# Nanobody replacements against UPF0102 protein JCM19241_5880

A tryptophan on a strand near the end of the chain was the most distinctive residue of this site on UPF0102 protein JCM19241_5880 from Vibrio ishigakensis. The binder was a nanobody (VHH). All structures and changes in binding described here came from computation, and none was checked by experiment.

Target sequence, possibly a single domain of the protein: MRLLRSKLKLGHNFETKALEYLQGQGLKLIERNFRAKCGEIDLIMLDREEIIFIEVKYRSSEGYGSASEAVTPSKQAKLMKTAQVWLAKNNKSPHHSYFRFDVITVTGSEHQIEWIQNALTEG

Starting nanobody: QVQLQESGGGLEQAGDSLRLSCAASGLTISRYAMGWFRQAPGKEREFVAYINYSGDRTYYTNSVKGRFTISRDNAKNTVYLQMNSLKPEDTAVYYCARVTAFVTDGPGTSADYWGQGTQVTVSS

The predicted pose of the binder on its target:
């Protein structure tokens, strides 16, 4: 079980690196690791008046060759529902709040950043 | 010592095609995202194209979408930029770099290990 703990700690370290990068870009943290019955959101941040729900992905650079998976329609639906739960708990209306969904990927030991804004667009 | 060496620039006419190469030494590019940037006279360096470490994700500045293609050959430690349907506004020095942070909708993209650049000139 030490290997499982190492994987979980590695994922938490990359999430912290993503958070630090986003804060350096001027975003402010509202909440980490929000969990609801329908799903979870890794980071919830604020850019001026826009609420940003963020999925954090991480990859070892030695894992080259695996396709980076797009957020599936099923995952998108879970993220949207979870975000709506969060908005309701914080007394915010989805119809009167500016929000978006971003994906940020942290890769390798040098923590390369790929920040895809509006990653859950209607297409 | 890390070095990125661009090559393949030249004088072209509008509508022509050109392929740039970026050979890396001292850096194993298969572990990193890479990008092409350009700087026209009197302007700031701007992002042109991005490719992630595996090559399965690419992004382009709007003015080159559909005309330019970034690719990588990790076995040759080389990144390419295929430039089709060239326009006079593509005239610039083109630089290859390792991308340390990529942001889709803004100039927040950061890079290091800049090459020396290769001049591309497109006449009308």
């Amino acid at each position: 079980m030490r290997l499982l703990r190492s994987k979980l700690k590695l994922g938490h370290n990359f999430e912290t690196k993503a958070l630090e990068y986003l804060q350096g870009q001027g975003l402010k943290l509202i909440e980490r690791n929000f969990r609801a019955k329908c799903g979870e959101i890794d980071l919830i941040m604020l850019d001026r008046e826009e609420i940003i729900f963020i999925e954090v992905k991480y990859r070892s650079s030695e894992g080259y060759g695996s396709a980076s998976e797009a957020v599936t329609p099923s995952k998108q639906a879970k993220l949207m529902k979870t975000a709506q739960v969060w908005l309701a708990k914080n007394n915010k209306s989805p119809h009167h709040s500016y929000f978006r969904f971003d994906v940020i990927t942290v890769t390798g030991s040098e923590h390369q950043i790929e920040w895809i804004q509006n990653a859950l667009t209607e297409g | 010592q890390v070095q990125l060496q661009e090559s393949g620039g030249g004088l072209e006419q509008a509508g022509d095609s050109l392929r740039l190469s970026c050979a890396a030494s001292g850096l194993t590019i298969s572990r990193y995202a890479m990008g092409w940037f350009r700087q026209a006279p009197g302007k700031e360096r701007e992002f042109v194209a991005y490719i992630n470490y595996s090559g399965d994700r690419t992004y382009y500045t709007n003015s080159v979408k559909g005309r330019f293609t970034i690719s990588r050959d990790n076995a040759k430690n080389t990144v390419y930029l295929q430039m089709n349907s060239l326009k006079p506004e593509d005239t610039a020095v083109y630089y290859c770099a390792r991308v340390t942070a990529f942001v889709t909708d803004g100039p927040g993209t950061s890079a290091d290990y800049w090459g020396q650049g290769t001049q591309v000139t497109v006449s009308s």

Residues were numbered sequentially along each chain, without an antibody numbering scheme. In the starting model, the nanobody's CDR3 ran alongside the target strand, pairing its backbone with Ile113 and Trp115. CDR2 lay against target Arg59, Thr107, Glu114 and Ile116, and CDR1 met target Gln112 and Glu62. Each variant was made from the best design so far, called the incumbent, and compared with it.

## Ser54Tyr

Ser54Tyr, in CDR2, ranked far lower than the starting design. The serine had made no lasting contact with the target, and the tyrosine variant could not be placed with confidence. A large ring may have crowded the nearby target loop, though no dependable structure showed this. The replacement was dropped.

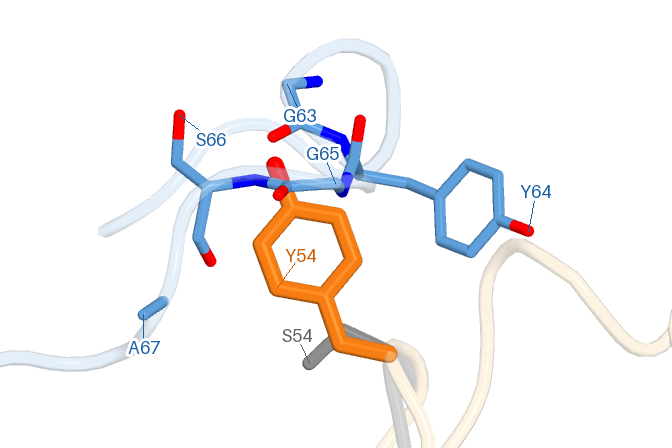
Ser54Tyr laid onto the earlier pose near target Gly63, Tyr64 and Gly65, with the old side chain gray, the new one orange and target residues blue. In every panel, a dashed line is a polar contact in that particular model; some don't hold up in repeat predictions, and the text doesn't count them.

## Val103Glu

Val103Glu, in CDR3, was predicted to weaken binding greatly. The valine had packed against target Trp115 and Gln117, whereas the glutamate left no reliable model of the complex. A carboxylate is costly to shield from water and was probably a poor partner for the tryptophan's ring. The valine stayed.

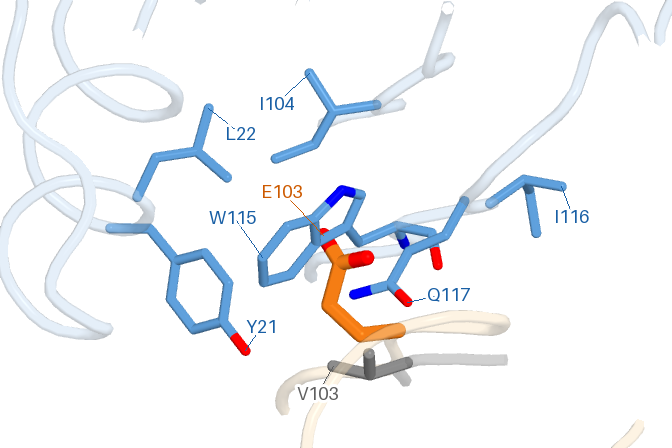
Val103Glu laid onto the earlier pose beside target Tyr21, Trp115 and Gln117.

## Tyr53Gly and Phe102Leu

Tyr53Gly in CDR2 and Phe102Leu in CDR3 were together predicted to be tolerated, ranking about level with the incumbent. Gly53 exchanged the tyrosine's packing on target Arg59 and Thr107 for a backbone hydrogen bond to target Glu62. Leu102 kept the backbone pairing with target Ile113 and Trp115 and the packing on Glu114, but no longer reached Ile116.

Elsewhere, nanobody Tyr50 gained a hydrogen bond to target Gln112, and nanobody Ala33 switched from hydrogen bonding to packing on that residue. Nanobody Arg98 lost its salt bridge to target Glu110, and nanobody Arg57 approached the like charge of target Arg59. Gains and losses may have cancelled, and the pair was not adopted.

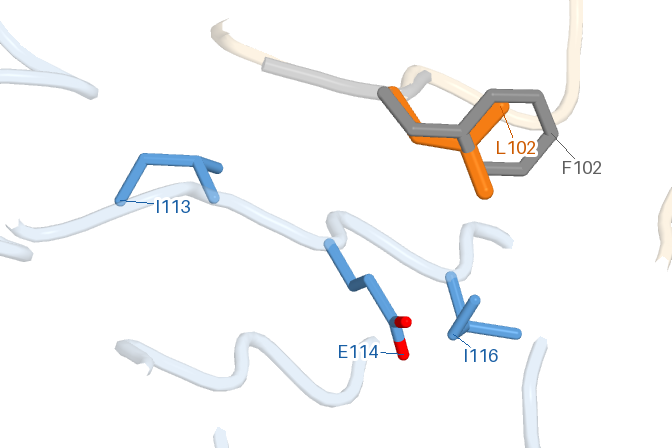
Phe102Leu beside target Ile113, Glu114 and Ile116.

## Val103Gly and Thr104Ala

Predicted affinity was much lower with the CDR3 pair Val103Gly and Thr104Ala. Gly103 only grazed target Tyr21 and Trp115, losing the valine's packing. Ala104 still paired with the backbone of target Trp115 and packed on Ile116, but lacked the threonine's hydrogen bond to the Gln117 backbone.

A new backbone hydrogen bond from nanobody Gly108 to target Gln25 evidently did not compensate. Trimming both side chains probably loosened this end of the interface, although their shares could not be separated. Neither was kept.

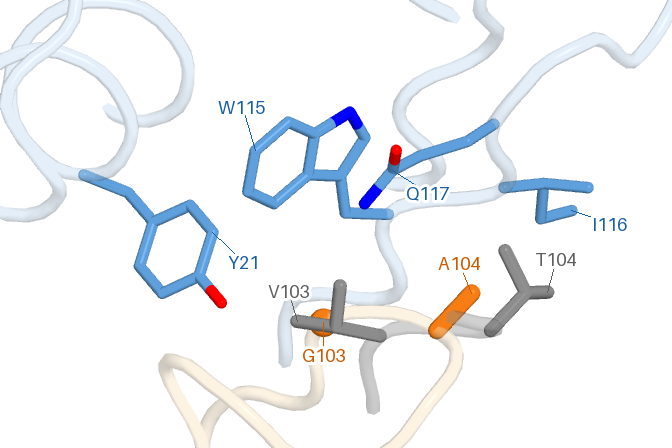
Val103Gly and Thr104Ala with target Tyr21, Trp115, Ile116 and Gln117.

## Val99Tyr

Val99Tyr, early in CDR3, was predicted to be severely damaging. The valine had hardly met target Gln112, yet with tyrosine no trustworthy binding position emerged. The contacts did not explain this, though the bulkier residue may have disturbed the loop's shape. The incumbent stood.

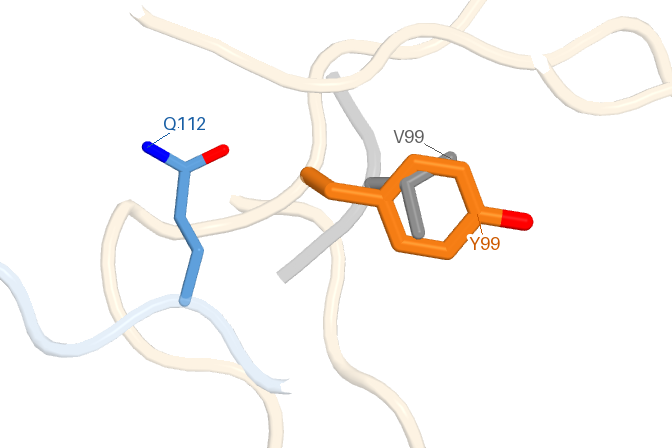
Val99Tyr laid onto the earlier pose near target Gln112.

## Arg57Asn and Gly108Leu

The variant combining Arg57Asn in CDR2 with Gly108Leu in CDR3 ranked far lower. Arg57 had packed on target Glu114 and formed a salt bridge with it, while Gly108 had only brushed target Tyr21. The variant's placement was uncertain. Asparagine is too short and lacks the charge to reproduce that salt bridge, and leucine adds bulk where there was none, so either could have been responsible. Both were discarded.

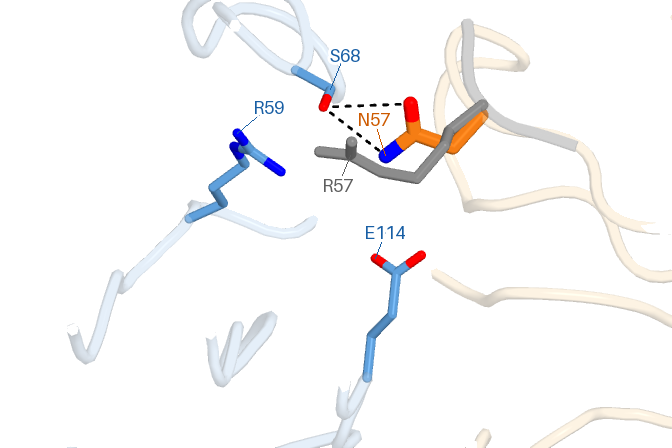
Arg57Asn with target Arg59, Ser68 and Glu114.

## Thr100Ile

Thr100Ile, in CDR3, was predicted to strengthen binding. Both residues made the same backbone hydrogen bond with target Ile113, and the one change elsewhere was that nanobody Ala33 packed on target Gln112 instead of hydrogen bonding to it. These contacts left the gain largely unexplained. Isoleucine keeps the branched shape that suits a strand while removing a hydroxyl, which may have fitted the surroundings better. This variant became the incumbent, and Ile100 was carried forward.

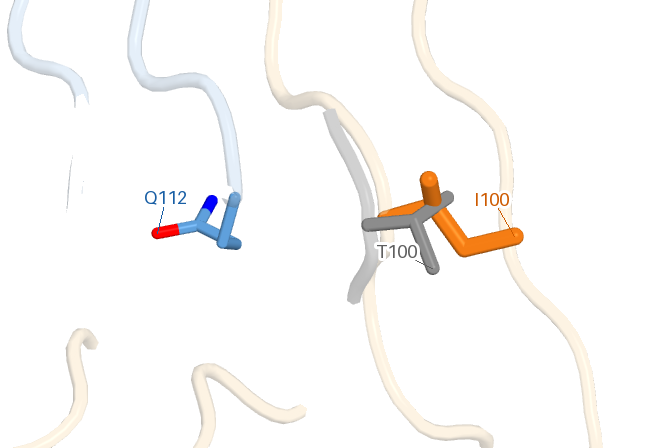
Thr100Ile near target Gln112.

## Ala33Gly

With Ala33Gly in CDR1, predicted affinity was lower than for the Ile100 incumbent. The alanine's packing on target Gln112 gave way to a backbone hydrogen bond. Nanobody Tyr32 gained packing on the same glutamine, while nanobody Arg57 stopped packing on target Glu114. The missing methyl group and glycine's flexibility may have cost more than the new contacts returned. Alanine was retained.

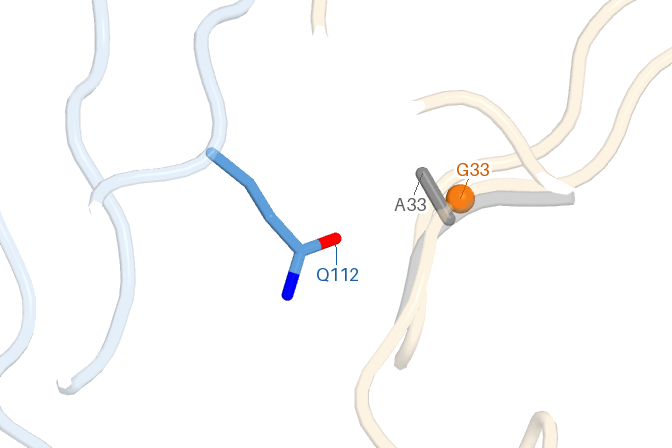
Ala33Gly beside target Gln112.

## Phe102Thr

Phe102Thr, in CDR3, was predicted to weaken binding sharply. Threonine preserved the backbone pairing with target Ile113 and Trp115 and the packing on Glu114, but lost Ile116, and the nanobody shifted. Its Tyr59 also left target Ile116, and its Ala33 stopped packing on target Gln112. Nanobody Arg31 and Tyr32 picked up contacts with that glutamine, and Arg31 formed a salt bridge with target Glu62.

Leucine had also lost Ile116 in a paired variant that held its rank, so that contact was probably not the whole explanation. A small polar side chain may simply have filled this position less well than a large hydrophobic one. Phenylalanine stayed.

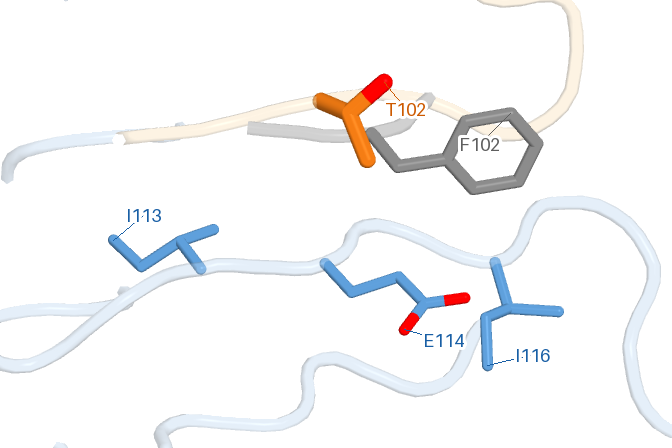
Phe102Thr with target Ile113, Glu114 and Ile116.

## Tyr32Trp

Tyr32Trp, in CDR1, ranked lower. The tyrosine had made only marginal contact with target Glu110, whereas tryptophan packed on both Glu110 and Gln112. Nanobody Arg31 and Ala33 gained backbone hydrogen bonds to target Gln112, and Ala33 lost its packing there. The added contacts gave no clear reason for the decline, although a larger nonpolar ring may have gained little against such polar partners. It was not kept.

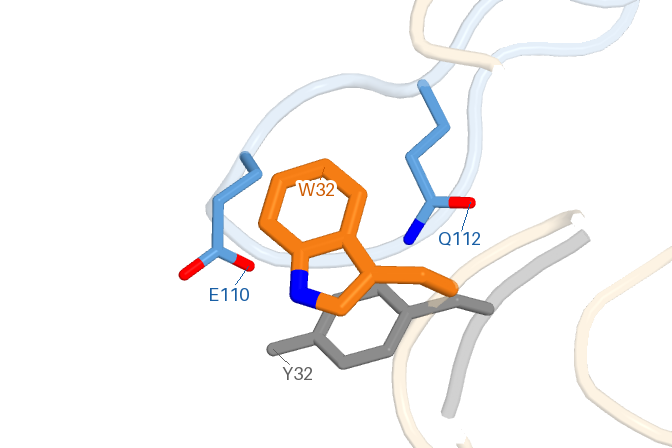
Tyr32Trp against target Glu110 and Gln112.

## Tyr53Trp and Ala101Met

Together, Tyr53Trp in CDR2 and Ala101Met in CDR3 were predicted to be highly damaging. Tyr53 had rested on target Arg59 and Thr107, and Ala101 on target Tyr21 and Ile113. With both enlarged, the complex could not be modelled confidently. Methionine may have overfilled the space between the target's helix and strand, but the tryptophan could equally have been the cause. The incumbent was unchanged.

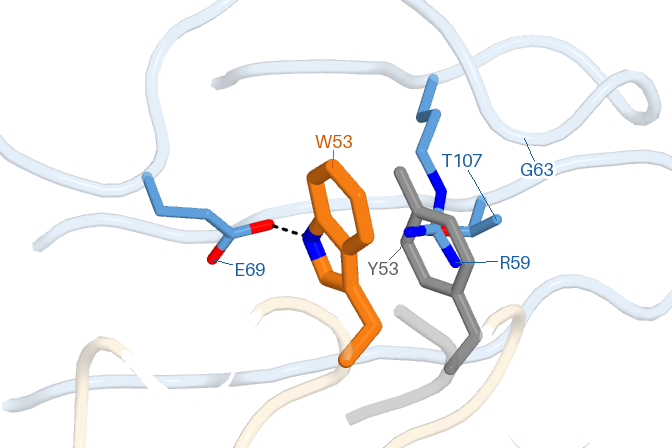
Tyr53Trp near target Arg59, Gly63, Glu69 and Thr107.

## Tyr53Trp and Thr104Ala

Pairing Tyr53Trp with Thr104Ala gave a much lower predicted affinity. Trp53 hydrogen bonded to target Thr107 but lost the tyrosine's packing on it and on Arg59. Ala104 again kept its contacts with target Trp115 and Ile116 while losing the hydrogen bond to the Gln117 backbone.

Nanobody Arg31 gained a salt bridge to target Glu110, but nanobody Arg57 lost its packing on target Glu114, and nanobody Ile100 lost its backbone bond to target Ile113. The fit appeared to have loosened in several places. Neither replacement was tested alone, and both were dropped.

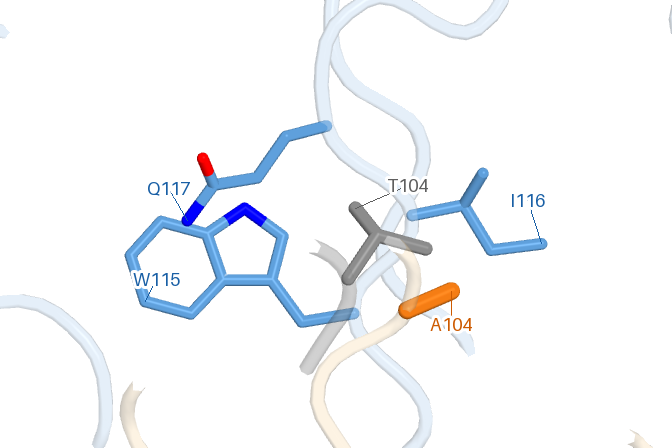
Thr104Ala beside target Trp115, Ile116 and Gln117.

## Tyr53Glu and Thr104Pro

Tyr53Glu with Thr104Pro ranked lower than the incumbent. Despite its complementary charge, Glu53 only skimmed target Arg59, along with Ser60, Ser61 and Thr107. Pro104 packed on target Ile116 but lost the hydrogen bonds to Trp115 and Gln117, consistent with proline having neither a backbone NH nor a polar side chain.

Nanobody Ser54 gained a hydrogen bond to target Arg59, while nanobody Ala33, Tyr50 and Phe102 lost packing on target Gln112, Glu114 and Ile116, respectively. Weaker strand pairing and reduced packing may both have contributed, and the pair was set aside.

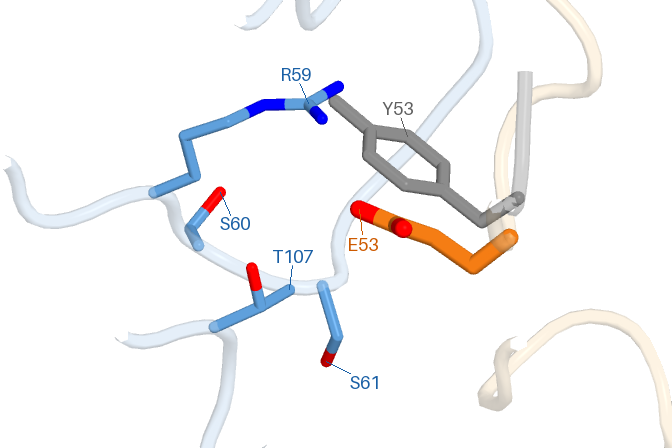
Tyr53Glu with target Arg59, Ser60, Ser61 and Thr107.

## Arg98Val

Arg98Val, at the base of CDR3, was predicted to weaken binding. The arginine had formed a salt bridge with target Glu110, and the short, uncharged valine made no persistent target contact. Losing the charge pair was a plausible cause, although the Tyr53Gly and Phe102Leu variant had lost it without falling in rank. Arginine, which may also have supported the loop, was retained.

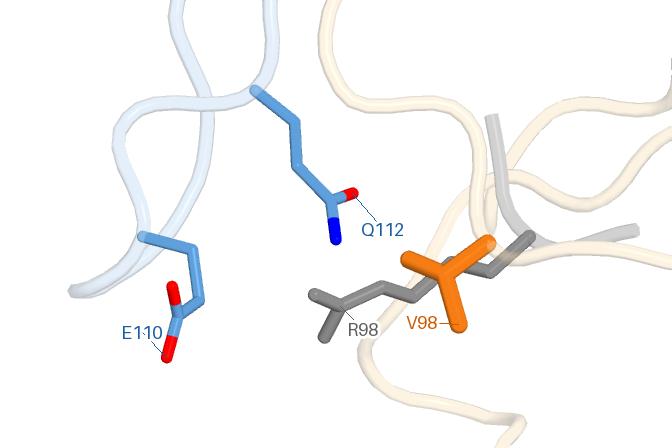
Arg98Val near target Glu110 and Gln112.

## Tyr50Lys

Predicted affinity was far lower after Tyr50Lys in CDR2. The tyrosine had both packed on target Glu114 and hydrogen bonded to it, and the lysine variant yielded no dependable pose. Lysine could in principle pair with glutamate, so the result suggested that the rigid ring and its well-placed hydroxyl mattered more than an extra charge. Tyrosine stayed.

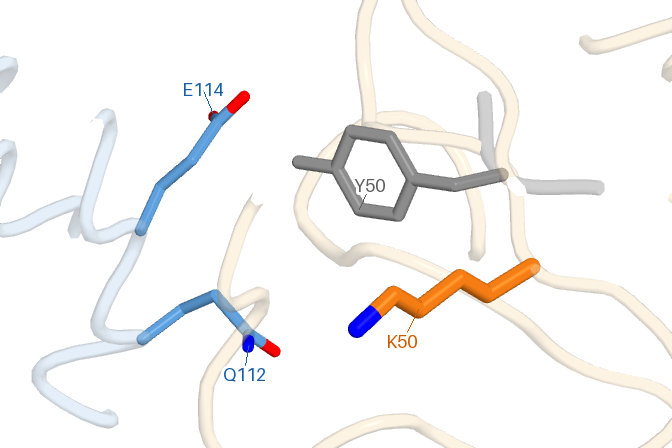
Tyr50Lys with target Gln112 and Glu114.

## Phe102Val and Thr104Asp

The CDR3 replacements Phe102Val and Thr104Asp were jointly predicted to be very damaging. The original residues had paired with the target strand and both packed on its Ile116, but the variant could not be positioned reliably. Valine offers less packing surface, and aspartate may have put an unpaired charge beside the isoleucine. Their effects could not be told apart, and neither was adopted.

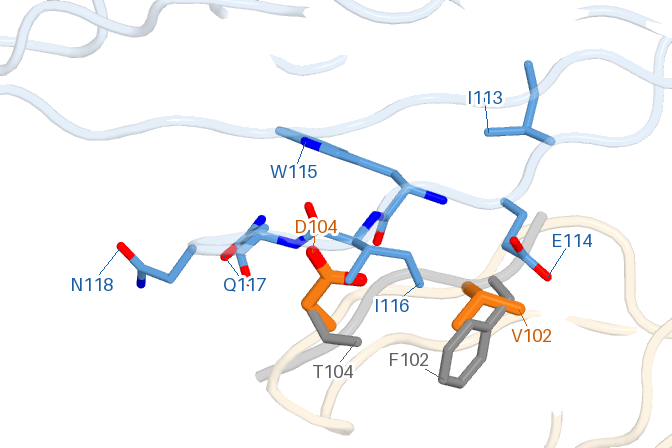
Phe102Val and Thr104Asp laid onto the earlier pose along target Ile113 to Asn118.

## Thr104Asn and Gly108Ser

Thr104Asn and Gly108Ser, both in CDR3, were together predicted to be advantageous. Asn104 preserved the backbone pairing with target Trp115, the packing on Ile116 and the hydrogen bond to the Gln117 backbone, and added packing on Gln117. Ser108 had no stable target contact, where glycine had lightly touched target Tyr21.

The neutral amide may have fitted the end of the strand more closely, and serine may have stiffened the loop, but neither could be credited alone. This variant became the incumbent.

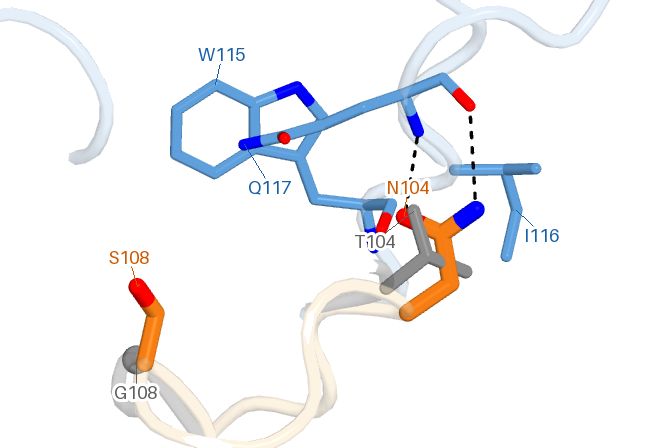
Thr104Asn and Gly108Ser with target Trp115, Ile116 and Gln117.

## The design with Thr100Ile, Thr104Asn and Gly108Ser

The best design overall carried these three CDR3 replacements. It ranked far higher than the starting nanobody, and its interface was predicted with confidence.

Final nanobody: QVQLQESGGGLEQAGDSLRLSCAASGLTISRYAMGWFRQAPGKEREFVAYINYSGDRTYYTNSVKGRFTISRDNAKNTVYLQMNSLKPEDTAVYYCARVIAFVNDGPSTSADYWGQGTQVTVSS

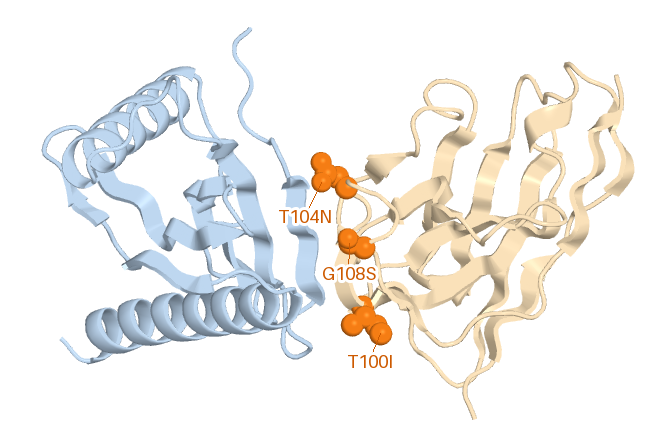
The final complex, with the target pale blue, the nanobody pale orange and the side chains that differ from the start as orange spheres.

## What the predictions favored at this site

The predictions favored a CDR3 paired backbone to backbone with target Ile113 and Trp115. Nanobody position 102 suited a large hydrophobic side chain over target Glu114 and Ile116, and position 103 a nonpolar one against target Trp115 and Gln117. At nanobody position 104, the leading designs had a neutral polar residue that bonded to the target's Gln117 backbone. Isoleucine was preferred to threonine at nanobody position 100, while Ala101 remained against target Tyr21 and Ile113.

Around that core, the favored design held target Glu114 with nanobody Tyr50 and Arg57, covered target Ile116 with nanobody Tyr59, and packed nanobody Ala33 on target Gln112. Nanobody Tyr53 lay on target Arg59 and Thr107, though it appeared replaceable in one combination. Arginine was preferred to valine at nanobody position 98, even though its salt bridge was absent from the final model.

The predictions argued against bulky rings at nanobody positions 54 and 99, tryptophan at 32, glycine at 33, lysine at 50, threonine at 102 and glutamate at 103. Alanine, proline and aspartate at 104 and tryptophan at 53 were also suspect, but appeared only in paired replacements. Added contacts or a complementary charge did not by themselves raise predicted affinity, and the favored designs kept both the strand pairing and the packing around it.